# Substitutions in an antibody Fv against a DUF3572 family protein

The target was a DUF3572 family protein from a Rhodospirillaceae bacterium.

Target sequence: MKLARDRAEVLALQALAFIASDEDLLPRFLALTGMDVDGLRTAAGETGTLIAVMDFIMFDDTLVGRFAEFASLEPDVAGQIRFALAGPEVDPV

Starting Fv, with heavy (HC) and light (LC) chains each numbered sequentially: VH: QVQLVQSGAEVKKPGSSVKVSCKASGGLFSLQLISWVRQAPGQGLEWMGGIIRTLGSANYAQKFQGRVTITADESTSTAYMELSSLRSEDTAVYYCARLMRKRKGYTFDVWGKGTTVTVSS VL: QSVLTQPPSVSAAPGQKVTISCSGSSSNIGRLSVSWYQQLPGTAPKLLIYDDDERASGIPDRFSGSKSGTSATLGITGLQTGDEADYYCGTTSAGPNPKAVFGGGTKLTVL

Predicted structure:
């Protein structure tokens, strides 16, 4: 079954929690995106932020596996989340 | 630096409910994993449940399923634990603690000072 | 009854060494990192050791941790009267279904 946009957003918020609850991942994500803690807090629900979260996780197969374990998901769901967030309603960049 | 500040001591009658608060200072409260752990007098630590605050999702130890509700208020950076149908056996110190992943795994790296709940008739 | 088994008490004189064991199973210690918590009398628990053998910030190097198979050990050398406390091992997983397990605790008496 294809992942609905609303469910993808919920799961991507879990991915953000996965990053933010990790001593090493949170600083790396903030550095990569140029955000600080307060900026991330205010932008956490924005689609662009959630896409950046999923891109960060998907660059590393180990992180994909760890996120899947954290969220009790199958490993291929991370790609489905990313695809649903950037679906027909989001232009390619 | 994250600090967890808990509400004050409570004295309750059997059959009533108690709601303990845990206010987080600093950091990304809405993204932090907060757990509740209790300790009856002279006893060990007992995990009750935890919450992912961004989703309002909570998971509970089987022993407390049906009696405990863990919630959060993002606007005040506060987590809550409510325990209903209180019994004398629920007399304990109730701690909130933050779960953080270190290099290999997860640990409770920040603890509140505890809230004493006394249940007596 | 705790899933993680610790001796109920240990004791030694100032300056000596003690070890505190924590026995579990393949489903906890065998696959999850082990933490140790110190609880001084009348205080909240404090993280002492994480990731099996890493000291938390500010913890002196006379505290050490190790893990082998499904068992973990906390070592304390150069015992001081201020080390008198309850010590707990624990394993934790996180996620939308977090689960934490603590040992029964070990009371350390420094005589």
């Amino acid at each position: 079954m294809k992942l609905a946009r609303d469910r993808a957003e919920v799961l991507a918020l879990q991915a953000l929690a996965f990053i933010a609850s990790d001593e090493d991942l949170l600083p790396r994500f903030l550095a990569l995106t140029g955000m600080d803690v307060d900026g991330l807090r205010t932008a956490a629900g924005e689609t662009g932020t959630l896409i950046a979260v999923m891109d960060f996780i998907m660059f590393d197969d180990t992180l994909v596996g760890r996120f899947a374990e954290f969220a009790s998901l199958e490993p291929d769901v991370a790609g489905q989340i990313r695809f649903a967030l950037a679906g027909p309603e989001v232009d390619p960049v | 630096q994250v600090q967890l500040v808990q509400s004050g001591a409570e004295v309750k009658k059997p059959g009533s409910s108690v709601k303990v608060s845990c206010k987080a200072s600093g950091g990304l409260f809405s993204l932090q994993l907060i757990s509740w752990v209790r300790q009856a007098p002279g006893q060990g630590l007992e995990w009750m449940g935890g919450i992912i605050r961004t989703l309002g999702s909570a998971n509970y130890a089987q022993k407390f399923q049906g009696r405990v509700t863990i919630t959060a208020d993002e606007s005040t950076s506060t987590a809550y634990m409510e325990l209903s149908s209180l019994r004398s056996e629920d007399t304990a110190v109730y701690y909130c603690a933050r779960l953080m992943r270190k290099r290999k795994g997860y640990t409770f790296d920040v603890w509140g000072k505890g809230t004493t709940v006394t249940v007596s008739s | 009854q705790s899933v993680l088994t610790q001796p109920p008490s240990v004791s030694a004189a100032p300056g000596q060494k003690v070890t505190i064991s924590c026995s579990g199973s393949s489903s906890n210690i065998g696959r999850l990192s082990v933490s140790w918590y110190q609880q001084l009398p009348g205080t909240a628990p404090k993280l002492l050791i994480y990731d099996d053998d890493e000291r938390a910030s500010g913890i002196p190097d006379r505290f050490s941790g190790s893990k082998s198979g499904t068992s973990a050990t906390l070592g304390i050398t150069g015992l001081q009267t201020g080390d008198e406390a309850d010590y707990y091992c624990g394993t934790t997983s996180a996620g939308p279904n977090p689960k934490a397990v603590f040992g029964g605790g070990t009371k350390l008496t420094v005589l």

Every structure described here, and every gain or loss in binding, was computed rather than measured.

## Trial 1: HC Tyr106 to Lys

Changing HC Tyr106 to Lys in CDR-H3 was predicted to weaken binding greatly, so the starting design remained the running best. The tyrosine had rested against target Phe70, whereas the variant could not be placed reliably. A flexible, charged side chain was probably a poor partner for that aromatic ring.

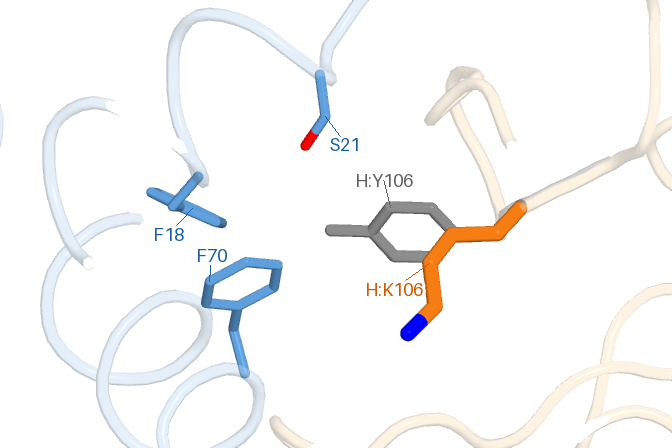
HC Tyr106 to Lys, overlaid on the earlier pose, with the old side chain gray, the new one orange and target Phe18, Ser21 and Phe70 blue. Only one of the repeated predictions is pictured each time, with dashes for its possible hydrogen bonds; the text goes by what most predictions agree on, which may be fewer bonds.

## Trial 2: HC Arg103 to Gly and LC Ala94 to Gly

With HC Arg103 to Gly in CDR-H3 and LC Ala94 to Gly in CDR-L3, the design ranked higher and became the running best. The arginine had only grazed target Asp24, and its replacement grazed Glu23. LC position 94 gave up its contact with target Phe70, which LC Pro96 picked up. The glycines may have let the loops settle more comfortably, though neither was tested alone.

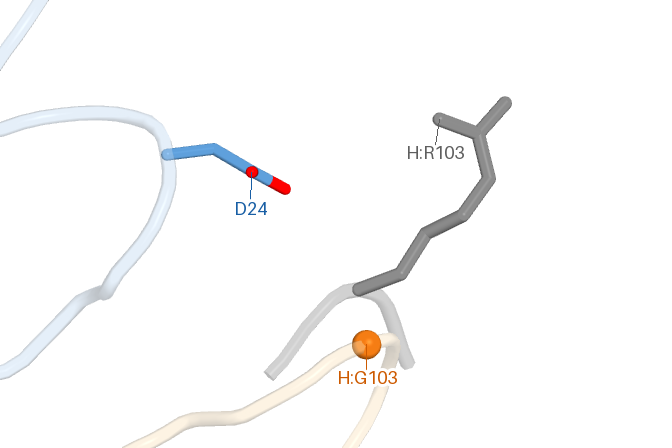
HC Arg103 to Gly beside target Asp24.

## Trial 3: HC Leu31 to Val and HC Tyr106 to Trp

Pairing HC Leu31 to Val in CDR-H1 with HC Tyr106 to Trp gave a design expected to be a weaker binder than the running best. The leucine had lain against target Leu16, Ala17 and Ala20, but the shorter valine held no lasting contact. Tryptophan pressed more closely on target Ser21 and Phe70 than tyrosine had, perhaps without making up for the lost nonpolar packing.

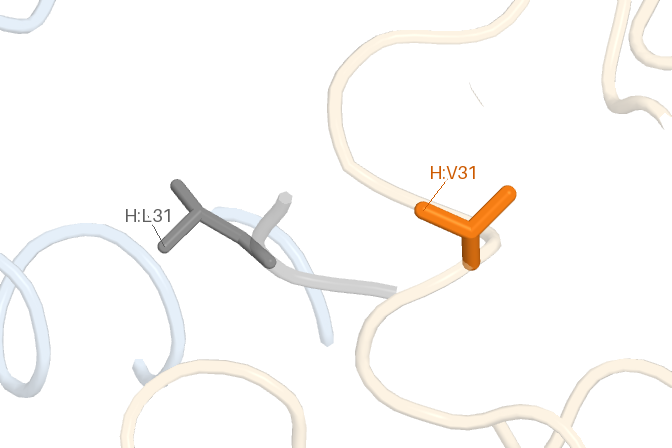
HC Leu31 to Val, with the old binder overlaid on the new pose.

## Trial 4: HC Leu28 to Glu and HC Arg101 to Gln

The variant carrying HC Leu28 to Glu in CDR-H1 and HC Arg101 to Gln in CDR-H3 ranked far lower. It yielded no dependable binding geometry, leaving only the old contacts as clues. Leu28 had nestled among target Leu26, Val37, Leu40 and Arg41, a largely nonpolar patch where burying a carboxylate would be costly. Arg101 had formed a salt bridge with target Asp22, which neutral glutamine could not reproduce. Either substitution could have been responsible.

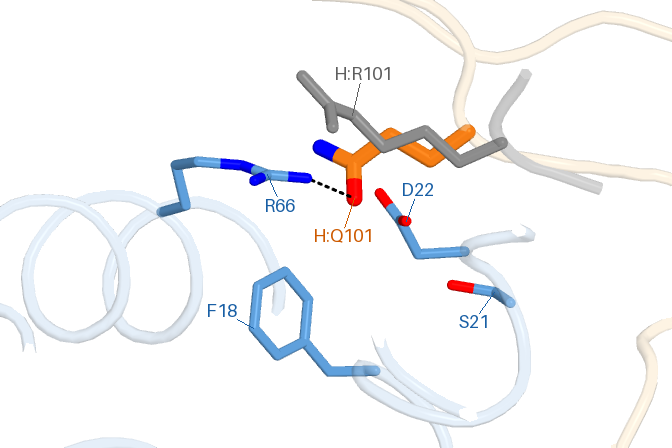
HC Arg101 to Gln with target Phe18, Ser21, Asp22 and Arg66.

## Trial 5: HC Leu55 to Thr and HC Arg101 to Tyr

Much weaker binding was predicted for HC Leu55 to Thr in CDR-H2 together with HC Arg101 to Tyr. The first shortened a side chain that had leaned on target Gln14, and the second removed the charge paired with target Asp22. Loss of the salt bridge was again a plausible cause, but the variant's position on the target was too uncertain to check.

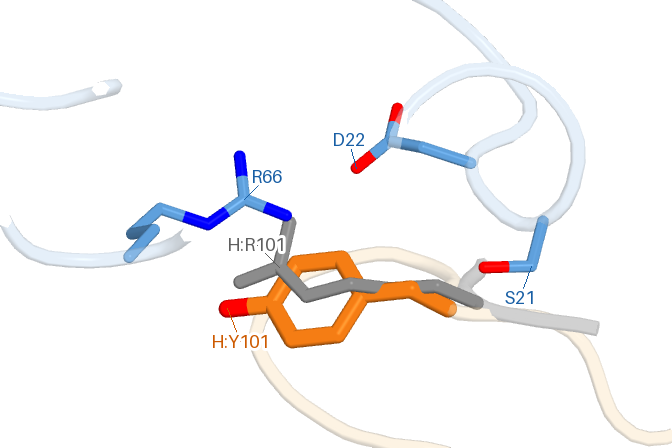
HC Arg101 to Tyr near target Ser21, Asp22 and Arg66.

## Trial 6: HC Lys104 to Arg and LC Ser93 to Thr

Together, HC Lys104 to Arg in CDR-H3 and LC Ser93 to Thr in CDR-L3 were predicted to strengthen binding, and both were carried forward. The substitutions were conservative, keeping a positive charge and a hydroxyl group respectively. Neither position consistently touched the target before or after, so the contacts did not explain the gain.

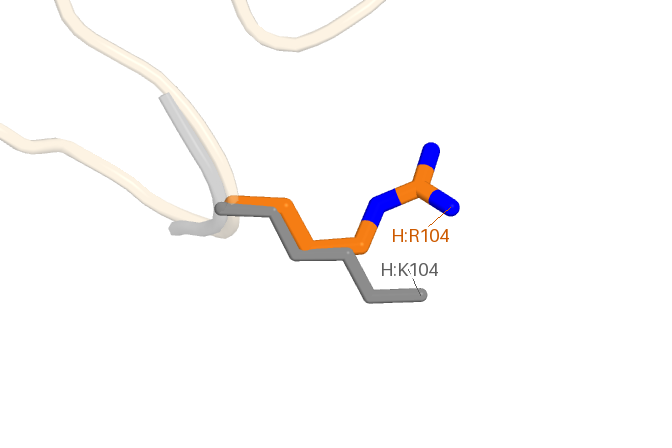
A close view of HC Lys104 to Arg.

## Trial 7: HC Tyr106 to Phe and LC Pro96 to Gly

Combining HC Tyr106 to Phe with LC Pro96 to Gly in CDR-L3 produced a design that ranked lower than the new running best. Both original residues had packed against target Phe70, and the proline also against Ala71. Afterwards, phenylalanine merely brushed target Ser21, while glycine made a backbone hydrogen bond with Phe70. That bond apparently did not replace the side-chain packing, and losing proline may also have loosened the loop.

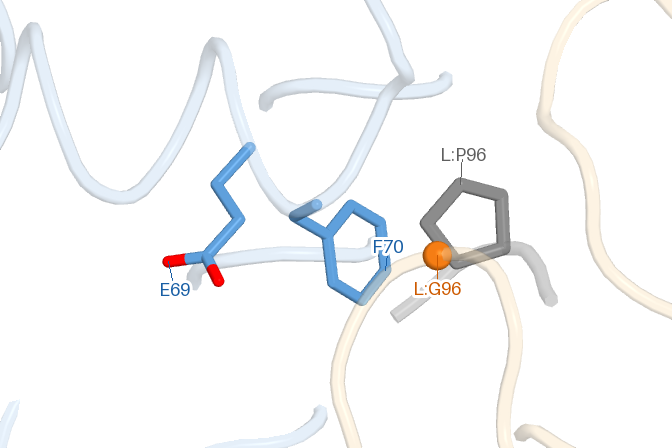
LC Pro96 to Gly by target Glu69 and Phe70, with the old binder overlaid on the new pose.

## Trial 8: HC Leu33 to Ile and HC Tyr106 to Asp

A weaker binder was expected from HC Leu33 to Ile in CDR-H1 plus HC Tyr106 to Asp. Leucine had contacted target Ser21 and tyrosine target Phe70, but neither replacement stayed in touch with the target. A short, charged aspartate seemed ill suited to an aromatic neighbor, although its effect could not be separated from that of the isoleucine.

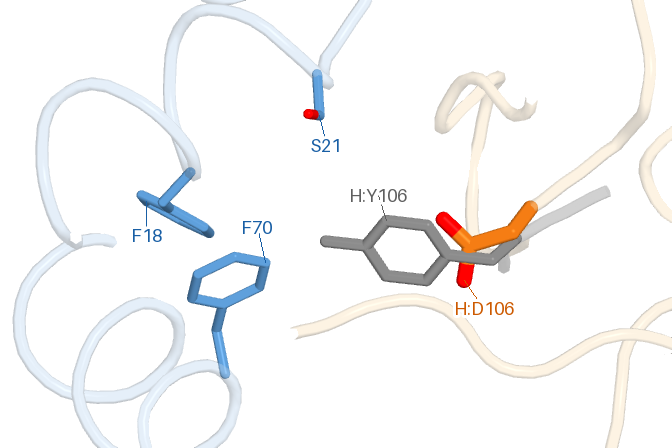
HC Tyr106 to Asp with target Phe18, Ser21 and Phe70.

## Trial 9: HC Leu31 to Pro and HC Thr54 to Asp

Introducing HC Leu31 to Pro alongside HC Thr54 to Asp in CDR-H2 was predicted to weaken binding. Proline lost the leucine's hold on target Leu16, Ala17 and Ala20. Threonine had skimmed target Leu13, and aspartate also skimmed Leu16 and Ala44, placing a charge among nonpolar groups. The binder shifted: HC Phe29 met target Ala20 and HC Gln32 met Ala17, while HC Leu28 left target Leu26 and Arg41.

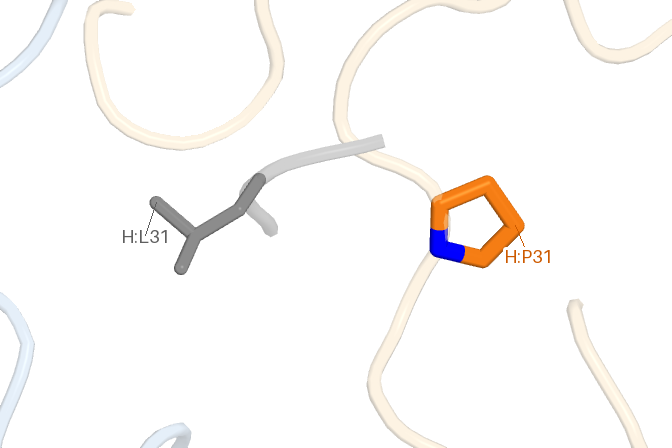
HC Leu31 to Pro, with the earlier binder superimposed on the new pose.

## Trial 10: HC Gly27 to Asn

On its own, HC Gly27 to Asn in CDR-H1 ranked lower. The glycine backbone had hydrogen-bonded to target Arg41, whereas asparagine lay against target Val37 and hydrogen-bonded to Asp38. The original bond, or the backbone freedom of glycine, may have been worth more than these new contacts.

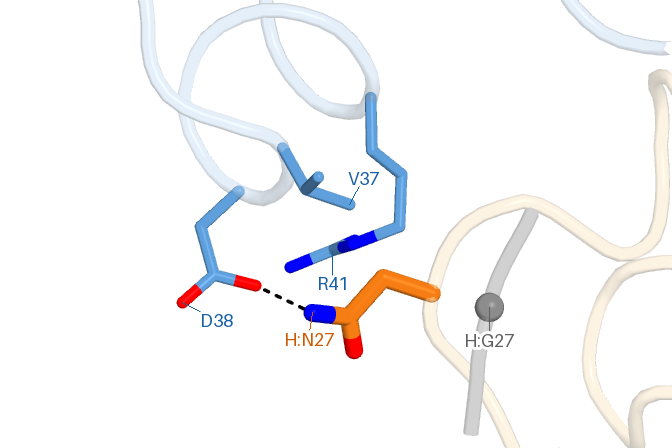
HC Gly27 to Asn near target Val37, Asp38 and Arg41, with the old binder overlaid on the new pose.

## Trial 11: HC Gly27 to Gln and HC Met100 to Arg

The design with HC Gly27 to Gln and, in CDR-H3, HC Met100 to Arg was expected to be a much weaker binder. No trustworthy arrangement of the complex emerged. Glycine had supplied the backbone bond to target Arg41, and methionine had fitted against target Ser21 and Asp22. Despite the nearby acid, arginine may have suited that spot poorly, or replacing the glycine may have cost more.

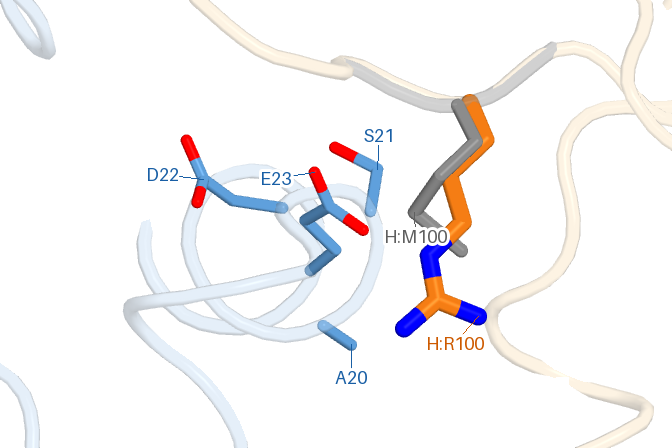
HC Met100 to Arg with target Ala20, Ser21, Asp22 and Glu23.

## Trial 12: HC Leu31 to Asn and LC Gly95 to Arg

Binding was predicted to weaken with HC Leu31 to Asn and LC Gly95 to Arg in CDR-L3. Where glycine had only brushed target Phe70, arginine formed a salt bridge with Glu69. The polar asparagine, however, abandoned target Leu16, Ala17 and Ala20. HC Phe29 moved onto target Leu16, Ala20 and Leu40, and HC Leu28 lost Leu26 and Val37. This disturbance of CDR-H1 plausibly outweighed the new charge pair.

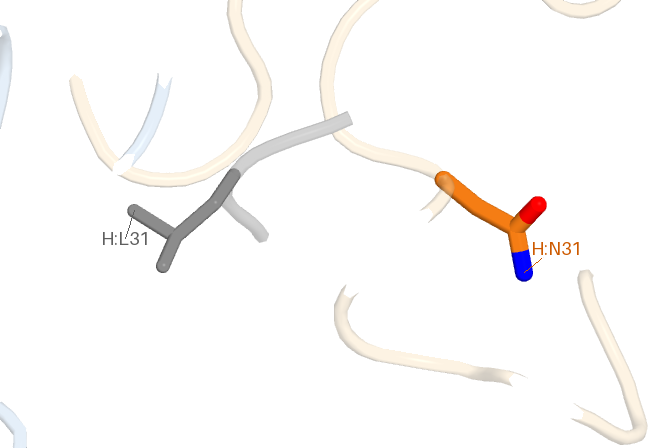
HC Leu31 to Asn, with the earlier binder placed on the new pose.

## Trial 13: HC Leu33 to Pro

The single substitution HC Leu33 to Pro ranked higher and joined the running best. Proline touched target Ser21 more lightly than leucine had, but HC Leu55 gained packing against target Leu13, and LC Pro96 against target Gln14. The benefit was therefore probably indirect, with a compact, rigid residue helping other loops sit against the target helix.

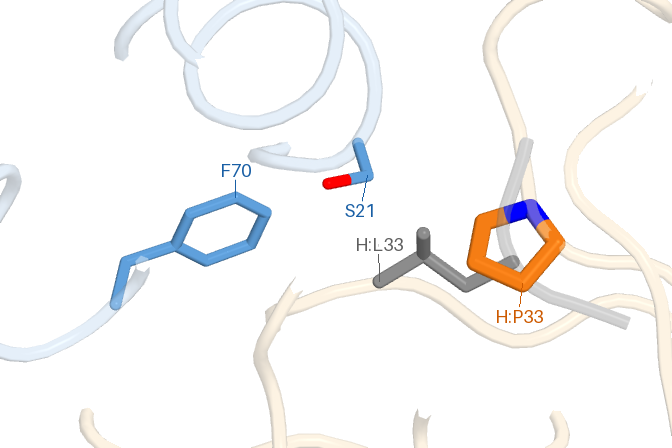
HC Leu33 to Pro beside target Ser21 and Phe70.

## Trial 14: HC Tyr106 to Arg

Against this running best, HC Tyr106 to Arg ranked far lower. Tyrosine had lightly touched target Phe18, Ser21 and Phe70, and arginine kept only a glancing contact with Phe70. HC Leu31 gained target Ala17 and HC Thr54 engaged target Gln14, but the packing acquired in trial 13 disappeared. Like lysine earlier, arginine suggested that a positive charge was unwelcome at this aromatic patch.

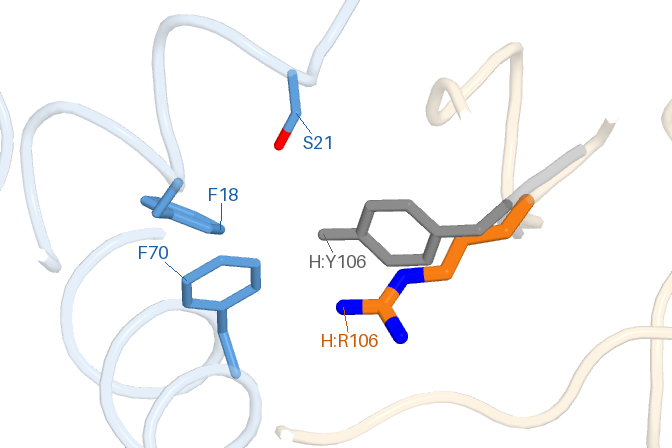
HC Tyr106 to Arg with target Phe18, Ser21 and Phe70.

## Trial 15: HC Tyr106 to Arg and LC Gly95 to Ser

When HC Tyr106 to Arg came with LC Gly95 to Ser, a far weaker binder was again expected. This time arginine packed against target Phe70, as did HC Leu55, while serine lost the glycine's faint touch there. HC Leu31 gained target Ala17, but HC Leu55 left target Leu13, and LC Pro96 left Gln14 and Phe70. Reaching Phe70 was evidently not enough for arginine to stand in for tyrosine.

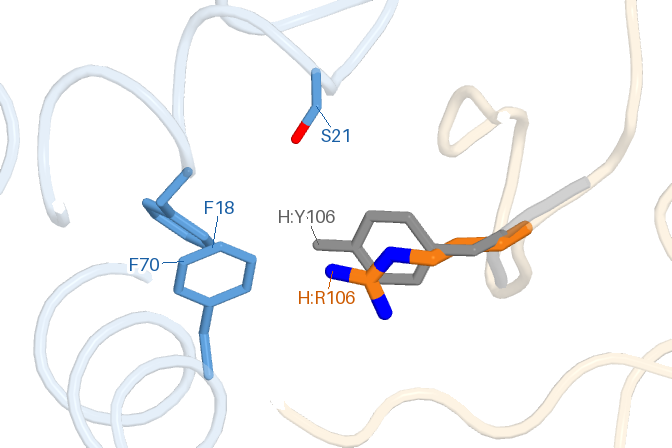
HC Tyr106 to Arg in the paired variant, near target Phe18, Ser21 and Phe70.

## Trial 16: HC Met100 to Trp and LC Gly95 to Asp

HC Met100 to Trp with LC Gly95 to Asp was predicted to weaken binding sharply. Tryptophan retained the methionine's contacts with target Ser21, Asp22 and Glu23, and aspartate pressed against target Phe70, which glycine had only grazed. HC Leu55 again lost target Leu13, and LC Pro96 lost Gln14. Extra bulk, a charge against an aromatic ring, or both may have disturbed the fit.

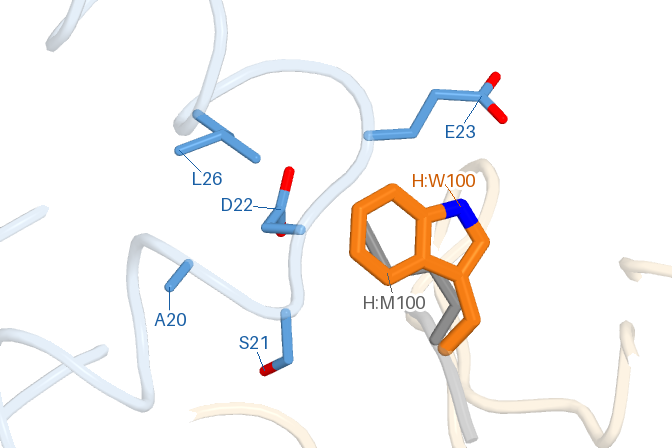
HC Met100 to Trp among target Ala20, Ser21, Asp22, Glu23 and Leu26.

## Trial 17: HC Gln32 to Phe and HC Arg101 to Lys

With HC Gln32 to Phe in CDR-H1 and HC Arg101 to Lys, the design ranked far lower. Phenylalanine traded the glutamine's hydrogen bond to the backbone of target Ala20 for packing against Ser21. Lysine preserved the arginine's backbone bonds to target Ser21 and Glu23, its salt bridge with Asp22 and its closeness to the like-charged Arg66. The lost glutamine bond was the visible suspect, but a need for arginine's broad guanidinium group could not be excluded.

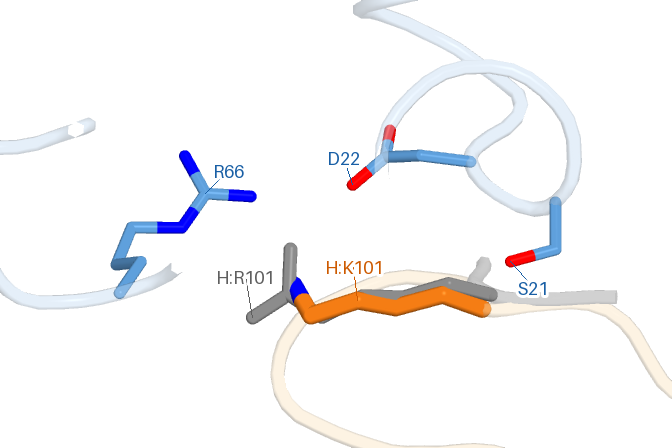
HC Arg101 to Lys with target Ser21, Asp22 and Arg66.

## Trial 18: HC Leu31 to Val and HC Arg101 to Ser

A much weaker binder was expected from HC Leu31 to Val combined with HC Arg101 to Ser. Leucine had covered target Leu16 and Ala20, and arginine had paired with target Asp22. The shorter replacements probably compromised both sites, although the complex could not be modelled with confidence.

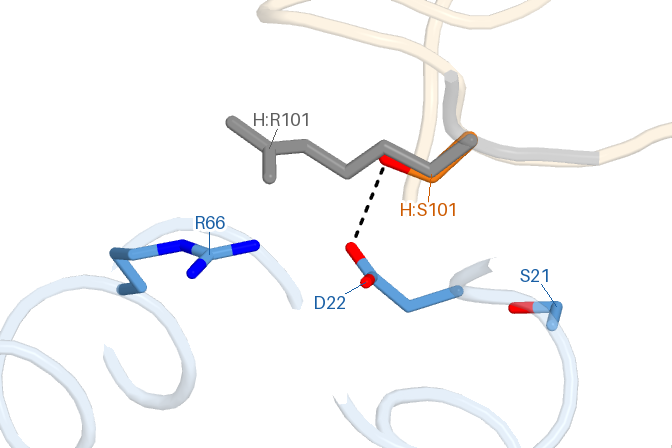
HC Arg101 to Ser near target Ser21, Asp22 and Arg66.

## The final design

The best design overall came from trial 13 and ranked far higher than the start, with a confidently predicted interface. It carried HC Leu33 to Pro, HC Arg103 to Gly, HC Lys104 to Arg, LC Ser93 to Thr and LC Ala94 to Gly.

Final sequence: VH: QVQLVQSGAEVKKPGSSVKVSCKASGGLFSLQPISWVRQAPGQGLEWMGGIIRTLGSANYAQKFQGRVTITADESTSTAYMELSSLRSEDTAVYYCARLMRKGRGYTFDVWGKGTTVTVSS VL: QSVLTQPPSVSAAPGQKVTISCSGSSSNIGRLSVSWYQQLPGTAPKLLIYDDDERASGIPDRFSGSKSGTSATLGITGLQTGDEADYYCGTTTGGPNPKAVFGGGTKLTVL

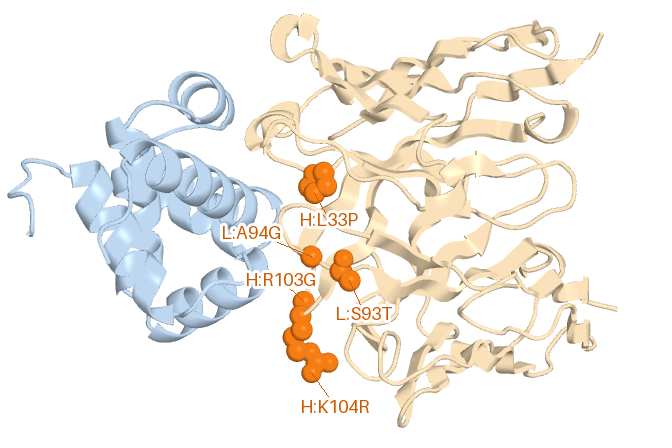
The final complex, with the target pale blue, the binder pale orange and side chains that differ from the start as orange spheres.

## What this target wanted from a binder

The predictions favored nonpolar side chains against the target's helices: HC Leu28 on Leu26, Val37, Leu40 and Arg41; HC Leu31 on Leu16 and Ala20; HC Leu55 on Leu13, Gln14 and Ala17; and LC Pro96 on Gln14 and Phe70. HC Thr54 added packing against target Leu13.

At the target's acidic loop, they favored positive charges, with HC Arg101 pairing with Asp22 and HC Lys102 with Glu23. HC Met100 packed alongside, while HC Gln32 and the backbone of HC Arg101 hydrogen-bonded to the target's main chain.

The clearest things to avoid were a positive charge in place of HC Tyr106 and asparagine in place of HC Gly27. Every design that replaced HC Leu31, Met100 or Arg101 also ranked lower, though always with a second substitution present. Overall, the predictions favored keeping the main contacts intact and adjusting neighboring loop positions, where the retained substitutions themselves touched the target little or not at all.